# Reshaping a nanobody against a hydrogenase expression/formation protein

The starting design is a 113-residue nanobody modelled against a hydrogenase expression/formation protein from Methylocaldum.

Target sequence: MSLSNIFDRLVRNPSVTAVDREGLAEFAARHPQCLVGFFTDPKAHPENTDLAVVLPELLRAFPSLRAAVLKPEAVVATARDYGVAVFPALVFLDEGQVSKIMARIQAWADYHSQIQQWLEPKA

Starting nanobody: DVQLVESGGGLVQPGGSLRLSCAASESILINYAMAWYRQGPGEQRELVAVIYILGSTKYADSVKGRFTISRDNAKNMVYLLMSNLRPEDTAVYYCNRRGGEPWGQGTQVTVSS

Modelled complex:
Amino acid sequence: MSLSNIFDRLVRNPSVTAVDREGLAEFAARHPQCLVGFFTDPKAHPENTDLAVVLPELLRAFPSLRAAVLKPEAVVATARDYGVAVFPALVFLDEGQVSKIMARIQAWADYHSQIQQWLEPKA
Amino acid sequence: DVQLVESGGGLVQPGGSLRLSCAASESILINYAMAWYRQGPGEQRELVAVIYILGSTKYADSVKGRFTISRDNAKNMVYLLMSNLRPEDTAVYYCNRRGGEPWGQGTQVTVSS
């Protein structure tokens, strides 16, 4: 599976928006709590395919949550702006600010618990 | 399993200063925004300050210009420097990852003449 195939698979999900660097800033303005997916070539790093399977399931588990996914050509340059050094990565944004980075593939339970705690109301 | 331990509270006069510390048991701070919260007697816990992974900060309006959050990832420490303290800053102060549980015991700050 190629990076292009991963990307095409992800953007079929209605809760996923394809973005470049500028589009990500606009997306984050519309969605004060959102996820951002950074994917690279699965031939070099097979975990990219694993996260591409997991992300739609997370969005199904949390129906109000929205995710942006970086277009393949924008991934590396945009990653520097968001502190992402290891791929794949799932970044949690609060009002456009990086509040959490989950790099590489993690266990389902870890993604679920981190999202659940993150979405809980705060004082 | 990460533990966060608050310290540095105490009794201080109005106008005084304190520095709160939050020690993490492991090197996890590089992956989380960190925050200070406070809770006065009979009140709800409120967010006081946030420091995000890339270093930007956010403050409650009631403490802007008086409090400074900072972090030292190499030492696994988060700090809250409180200046020009007022009686209404009296509370138990908690350090936490945003949205994390469980909460620690906190550190008491009492501002009284």

The nanobody lies along a target strand, where its Asn31, Ala33 and Ile53 form backbone hydrogen bonds with target Ile101, Ser99 and Val98, respectively. In CDR2, Tyr52 and Leu54 rest against the target, Ser56 hydrogen-bonds to target Gln97, and Lys58 pairs with target Glu95. In CDR3, Arg98 forms a salt bridge with target Asp94.

Numbering runs sequentially along each chain, without an antibody scheme. All structures and outcomes here are computed, with no measurements behind them. Each candidate is compared with the baseline, the best design so far.

## E101G

Binder Glu101, in CDR3, sits near the similarly charged target Glu120. Does E101G leave binding intact?

Result: Yes, predicted binding is essentially untouched, and the baseline stays. Gly101 only grazes target Gln117. Any repulsion it relieves seems to matter little here.

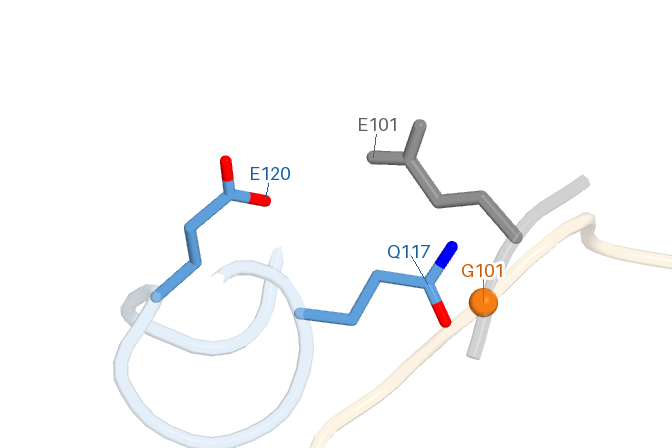
E101G beside target Gln117 and Glu120, with the old side chain gray, the new one orange and target residues blue. The close-ups each come from a single predicted structure, whose polar contacts are dashed; only those that persist from model to model count as bonds in the text.

## Y52N

Binder Tyr52 lies against target Gln97 and Ser99. Is Y52N likely to gain or lose affinity?

Result: It is predicted to lose affinity. The candidate cannot be placed reliably, so its contacts are unknown. Asparagine may be too small to replace the ring's broad contact with the strand.

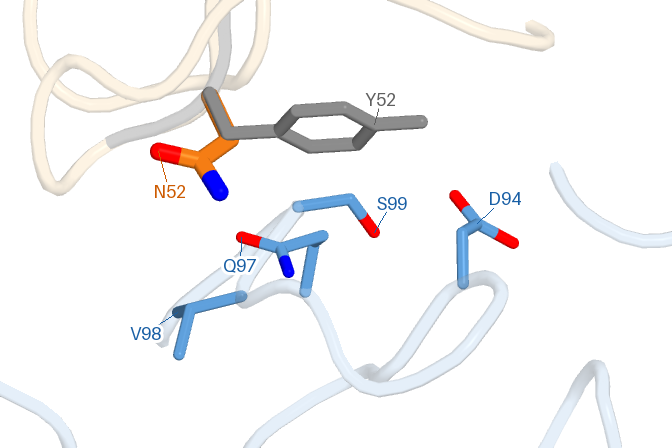
Y52N laid onto the baseline's pose, near target Asp94, Gln97, Val98 and Ser99.

## Y52T and L54W

Binder Tyr52 covers target Gln97 and Ser99, while binder Leu54 touches target Tyr82. Would adopting Y52T with L54W improve the design?

Result: No, this is a predicted setback, with no dependable pose. Losing the tyrosine ring may again be costly, but the two swaps' effects cannot be separated.

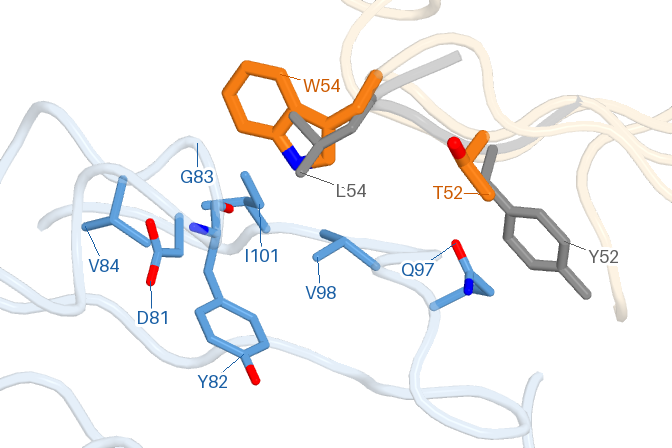
Y52T and L54W laid onto the baseline's pose, near target Tyr82, Gln97 and Val98.

## Y32T

Binder Tyr32, in CDR1, leans on target Lys100. Does binding survive Y32T?

Result: Yes, and predicted binding improves, making this the baseline. Thr32 hydrogen-bonds to Lys100, which suggests that a compact polar partner suits this lysine better than a ring.

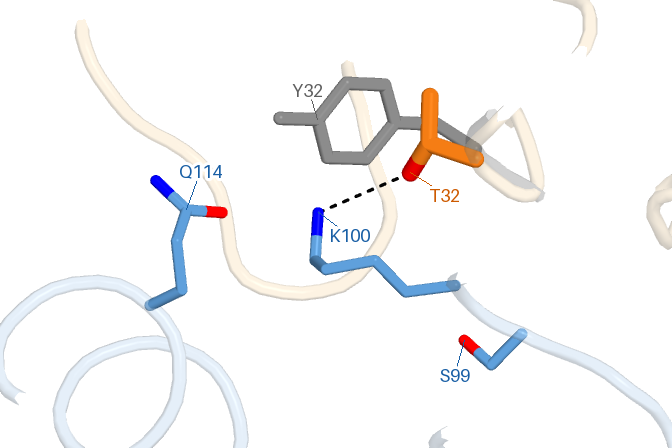
Y32T with target Ser99, Lys100 and Gln114.

## L54I

In this baseline, binder Leu54 nestles against target Tyr82 and Val98. Should affinity rise or fall with L54I?

Result: Predicted affinity falls sharply, and the pose is uncertain. Isoleucine is just as large and similarly hydrophobic but branches nearer the backbone, so shape probably matters here.

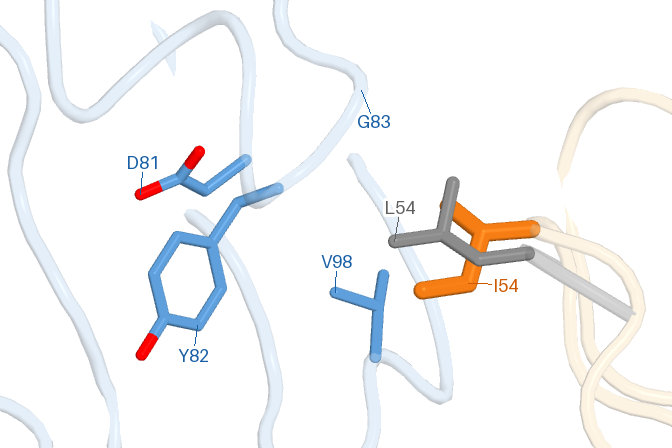
L54I with target Asp81, Tyr82, Gly83 and Val98.

## L54R

L54R puts arginine where the binder's leucine meets target Tyr82 and Val98. Would it improve on the baseline?

Result: No, the computed setback is large. No trustworthy pose emerges, though a long, charged side chain plausibly fits poorly against these largely nonpolar neighbours.

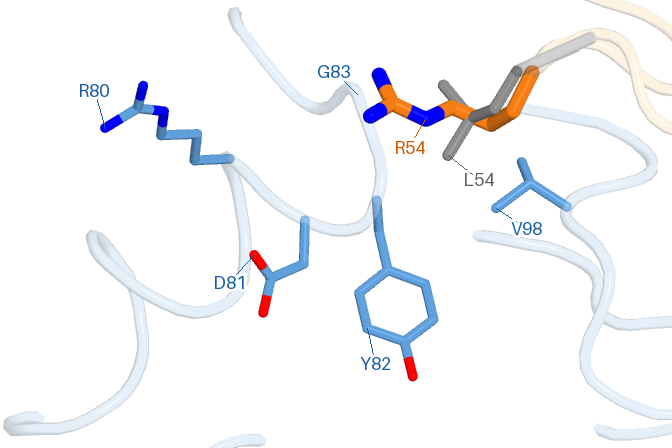
L54R with target Arg80, Asp81, Tyr82 and Val98.

## N31S

Binder Asn31 shares a backbone hydrogen bond with target Ile101. Does N31S preserve binding?

Result: Yes, modelled binding is about the same, and the swap is not kept. Ser31 makes the same bond, which needs no side-chain atoms and probably explains the tolerance.

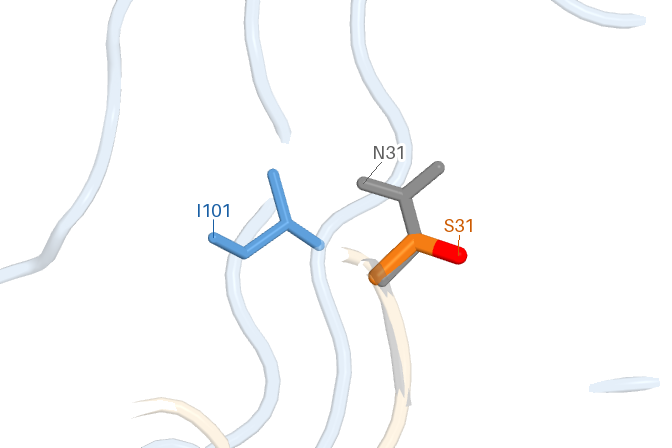
N31S beside target Ile101.

## I53V

Binder Ile53 bonds to the backbone of target Val98 and touches the strand from Val98 through Ile101. Is I53V likely to gain or lose affinity?

Result: A large gain is predicted, and this becomes the baseline. Val53 keeps the backbone bond but touches only Val98 and Ser99. Binder Asn31 now packs against target Ile101, and binder Tyr52 against target Val98. Removing a little bulk may let these neighbours settle closer.

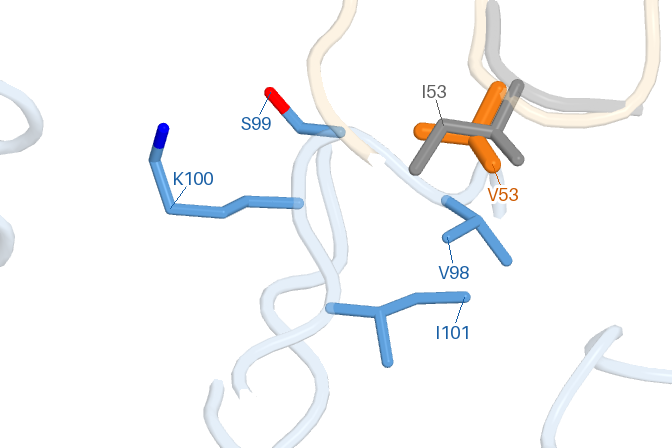
I53V along target Val98, Ser99, Lys100 and Ile101.

## T32E and R97L

Binder Thr32 hydrogen-bonds to target Lys100, and binder Arg97 brushes target Gln114 and Gln117. Would T32E with R97L be an improvement?

Result: No, the prediction is a lateral change, and neither is kept. Glu32 lies against Lys100 and forms a salt bridge, while Leu97 makes no lasting contact. One polar interaction may substitute for another, or the swaps may offset each other.

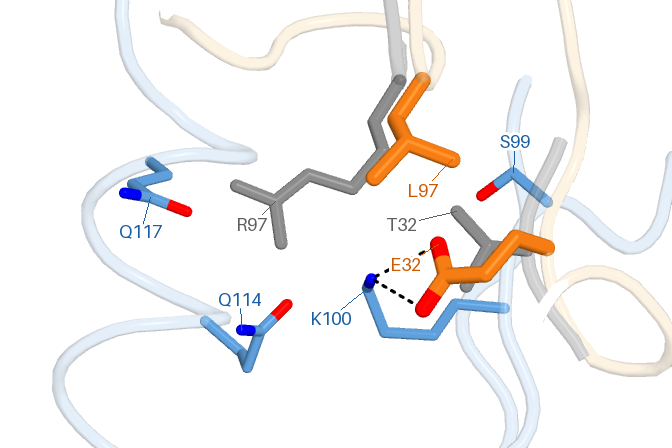
T32E and R97L with target Ser99, Lys100, Gln114 and Gln117.

## T32N

T32N replaces the binder threonine that hydrogen-bonds to target Lys100. Does it leave binding intact?

Result: Yes, and computed binding improves, so Asn32 joins the baseline. It also hydrogen-bonds to Lys100, while binder Val53 loses its packing against target Ser99. The amide may offer better geometry, but the contacts alone do not explain the gain.

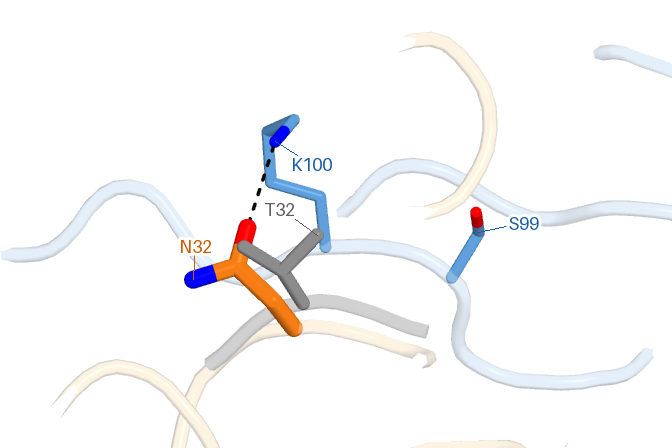
T32N with target Ser99 and Lys100.

## K58R and G100H

Binder Lys58 pairs with target Glu95, and binder Gly100 skims target Gln117. Is affinity likely to rise or fall with K58R and G100H?

Result: Likely neither; predicted affinity holds, and the baseline stands. Arg58 keeps the salt bridge, His100 hydrogen-bonds to target Gln114, and binder Arg98 regains its bridge to target Asp94. These added polar contacts may only repay the cost of displacing water.

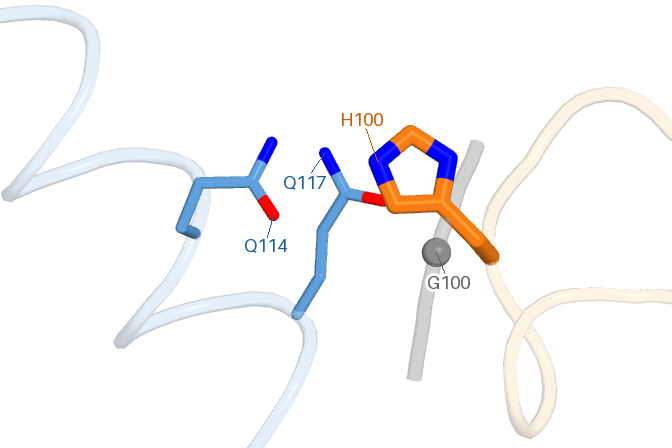
G100H with target Gln114 and Gln117.

## S56Q

Binder Ser56 hydrogen-bonds to target Gln97. Would trading the baseline for S56Q help?

Result: No, it is a sideways move in the prediction, so serine stays. Gln56 rests against Gln97 without the bond, and binder Tyr52 reaches target Asp94. The added packing may balance the loss.

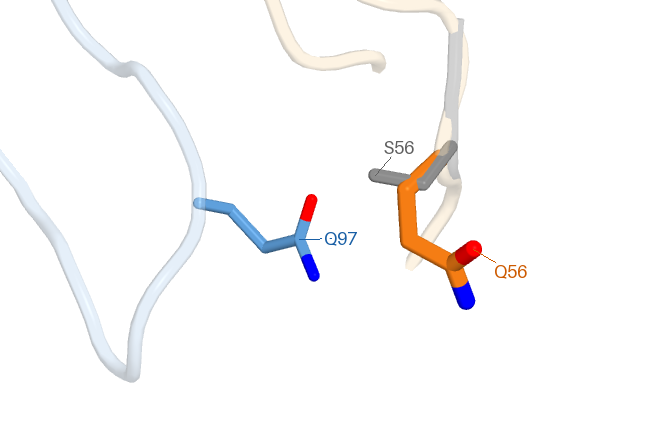
S56Q beside target Gln97.

## Y52N and V53I

Binder Tyr52 covers target Gln97 and Val98, while binder Val53 touches Val98 and bonds to its backbone. Does binding withstand Y52N with V53I?

Result: No, predicted binding is severely impaired, and no pose is reliable. Each swap installs a residue that fared worse in an earlier comparison, so both probably contribute.

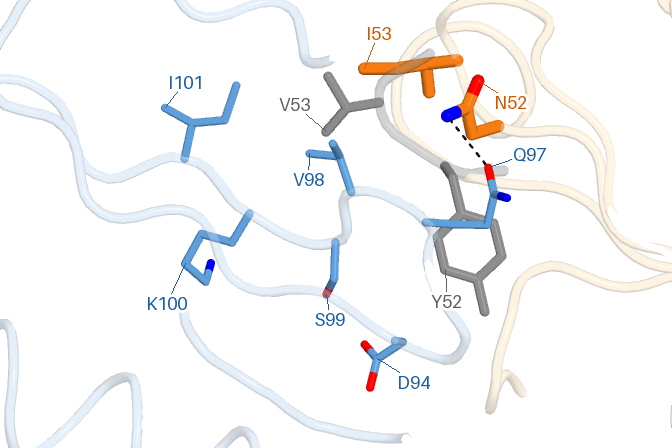
Y52N and V53I with target Asp94 and Gln97 through Ile101.

## I30S and E101G

Binder Ile30 has no persistent target contact. Binder Glu101 now touches target Gln117 and makes a backbone hydrogen bond with it, still near target Glu120. Should I30S with E101G gain or lose affinity?

Result: It is expected to gain affinity, and both swaps enter the baseline. Ser30 has no steady partner either and Gly101 only grazes Gln117, but binder Gly99 gains a backbone hydrogen bond with target Trp118. Glycine may let CDR3 rearrange. However, E101G alone was neutral in the starting design, so neither swap can take the credit.

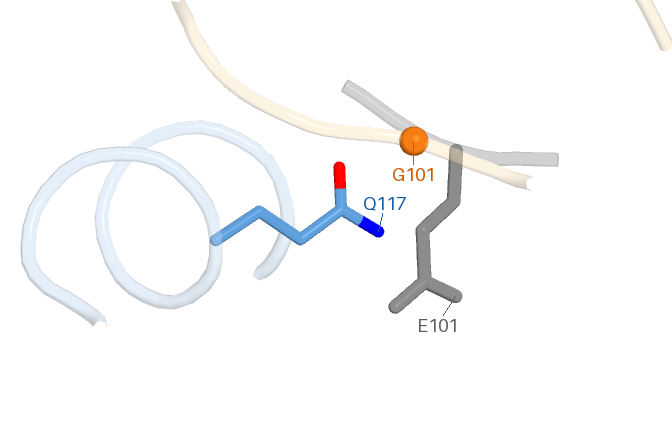
E101G beside target Gln117.

## L54E

Binder Leu54 still rests on target Tyr82 and Val98. Would L54E make a better design?

Result: No, it is a major predicted setback. Glu54 leaves Tyr82, lies against target Gln97 and Val98, and hydrogen-bonds to the Val98 backbone. The bond from binder Gly99 to target Trp118 disappears. A charged group apparently cannot replace leucine's nonpolar fit.

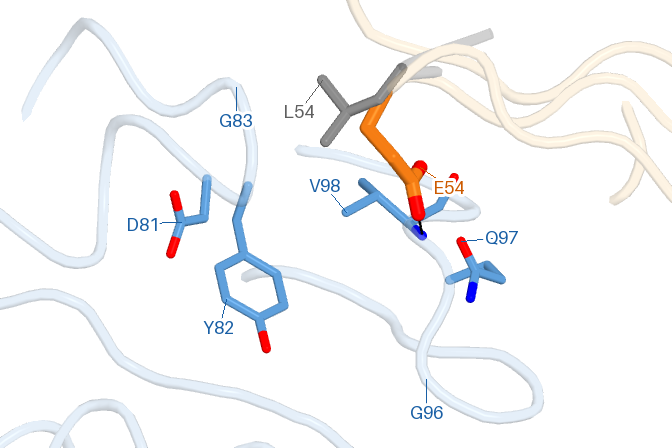
L54E with target Asp81, Tyr82, Gln97 and Val98.

## N32H

Binder Asn32 hydrogen-bonds to target Lys100. Does N32H leave binding intact?

Result: No, modelled binding is greatly impaired, so asparagine stays. His32 touches Lys100 without the hydrogen bond, as tyrosine did, again suggesting that packing alone serves this site less well.

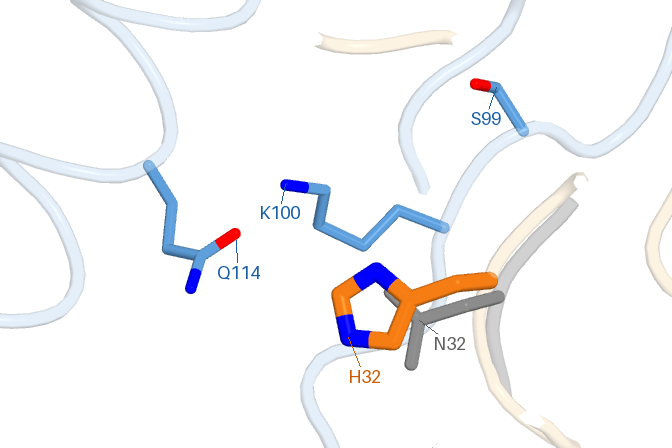
N32H with target Ser99, Lys100 and Gln114.

## Which swaps are carried forward?

The best design overall carries I30S, Y32N, I53V and E101G. It is predicted to bind far better than the start, and its interface is modelled with confidence.

Final nanobody: DVQLVESGGGLVQPGGSLRLSCAASESILSNNAMAWYRQGPGEQRELVAVIYVLGSTKYADSVKGRFTISRDNAKNMVYLLMSNLRPEDTAVYYCNRRGGGPWGQGTQVTVSS

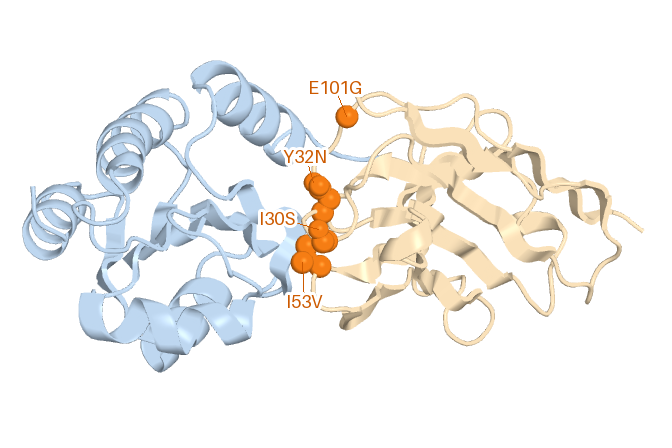
The final complex, with the target pale blue, the binder pale orange and side chains that differ from the start as orange spheres.

## What does this target want from a binder?

The predictions favor backbone pairing with the target's Val98 to Ile101 strand through binder positions 31, 33 and 53. The best design adds a backbone bond from its Gly99 to target Trp118.

In the binder's CDR2, they favor tyrosine at 52 over target Gln97 and Val98, a compact valine at 53, and leucine at 54 against target Tyr82 and Val98. At binder position 32, they favor a small polar side chain that hydrogen-bonds to target Lys100, with asparagine the best tried. Binder positions 31, 56 and 58 appear to tolerate the polar alternatives tested, though extra polar contacts do not guarantee a predicted gain.

The changes to avoid, by these predictions, are removing the ring at 52, restoring isoleucine at 53, introducing charge or branching near the backbone at 54, and placing a ring at 32 that merely leans on the lysine.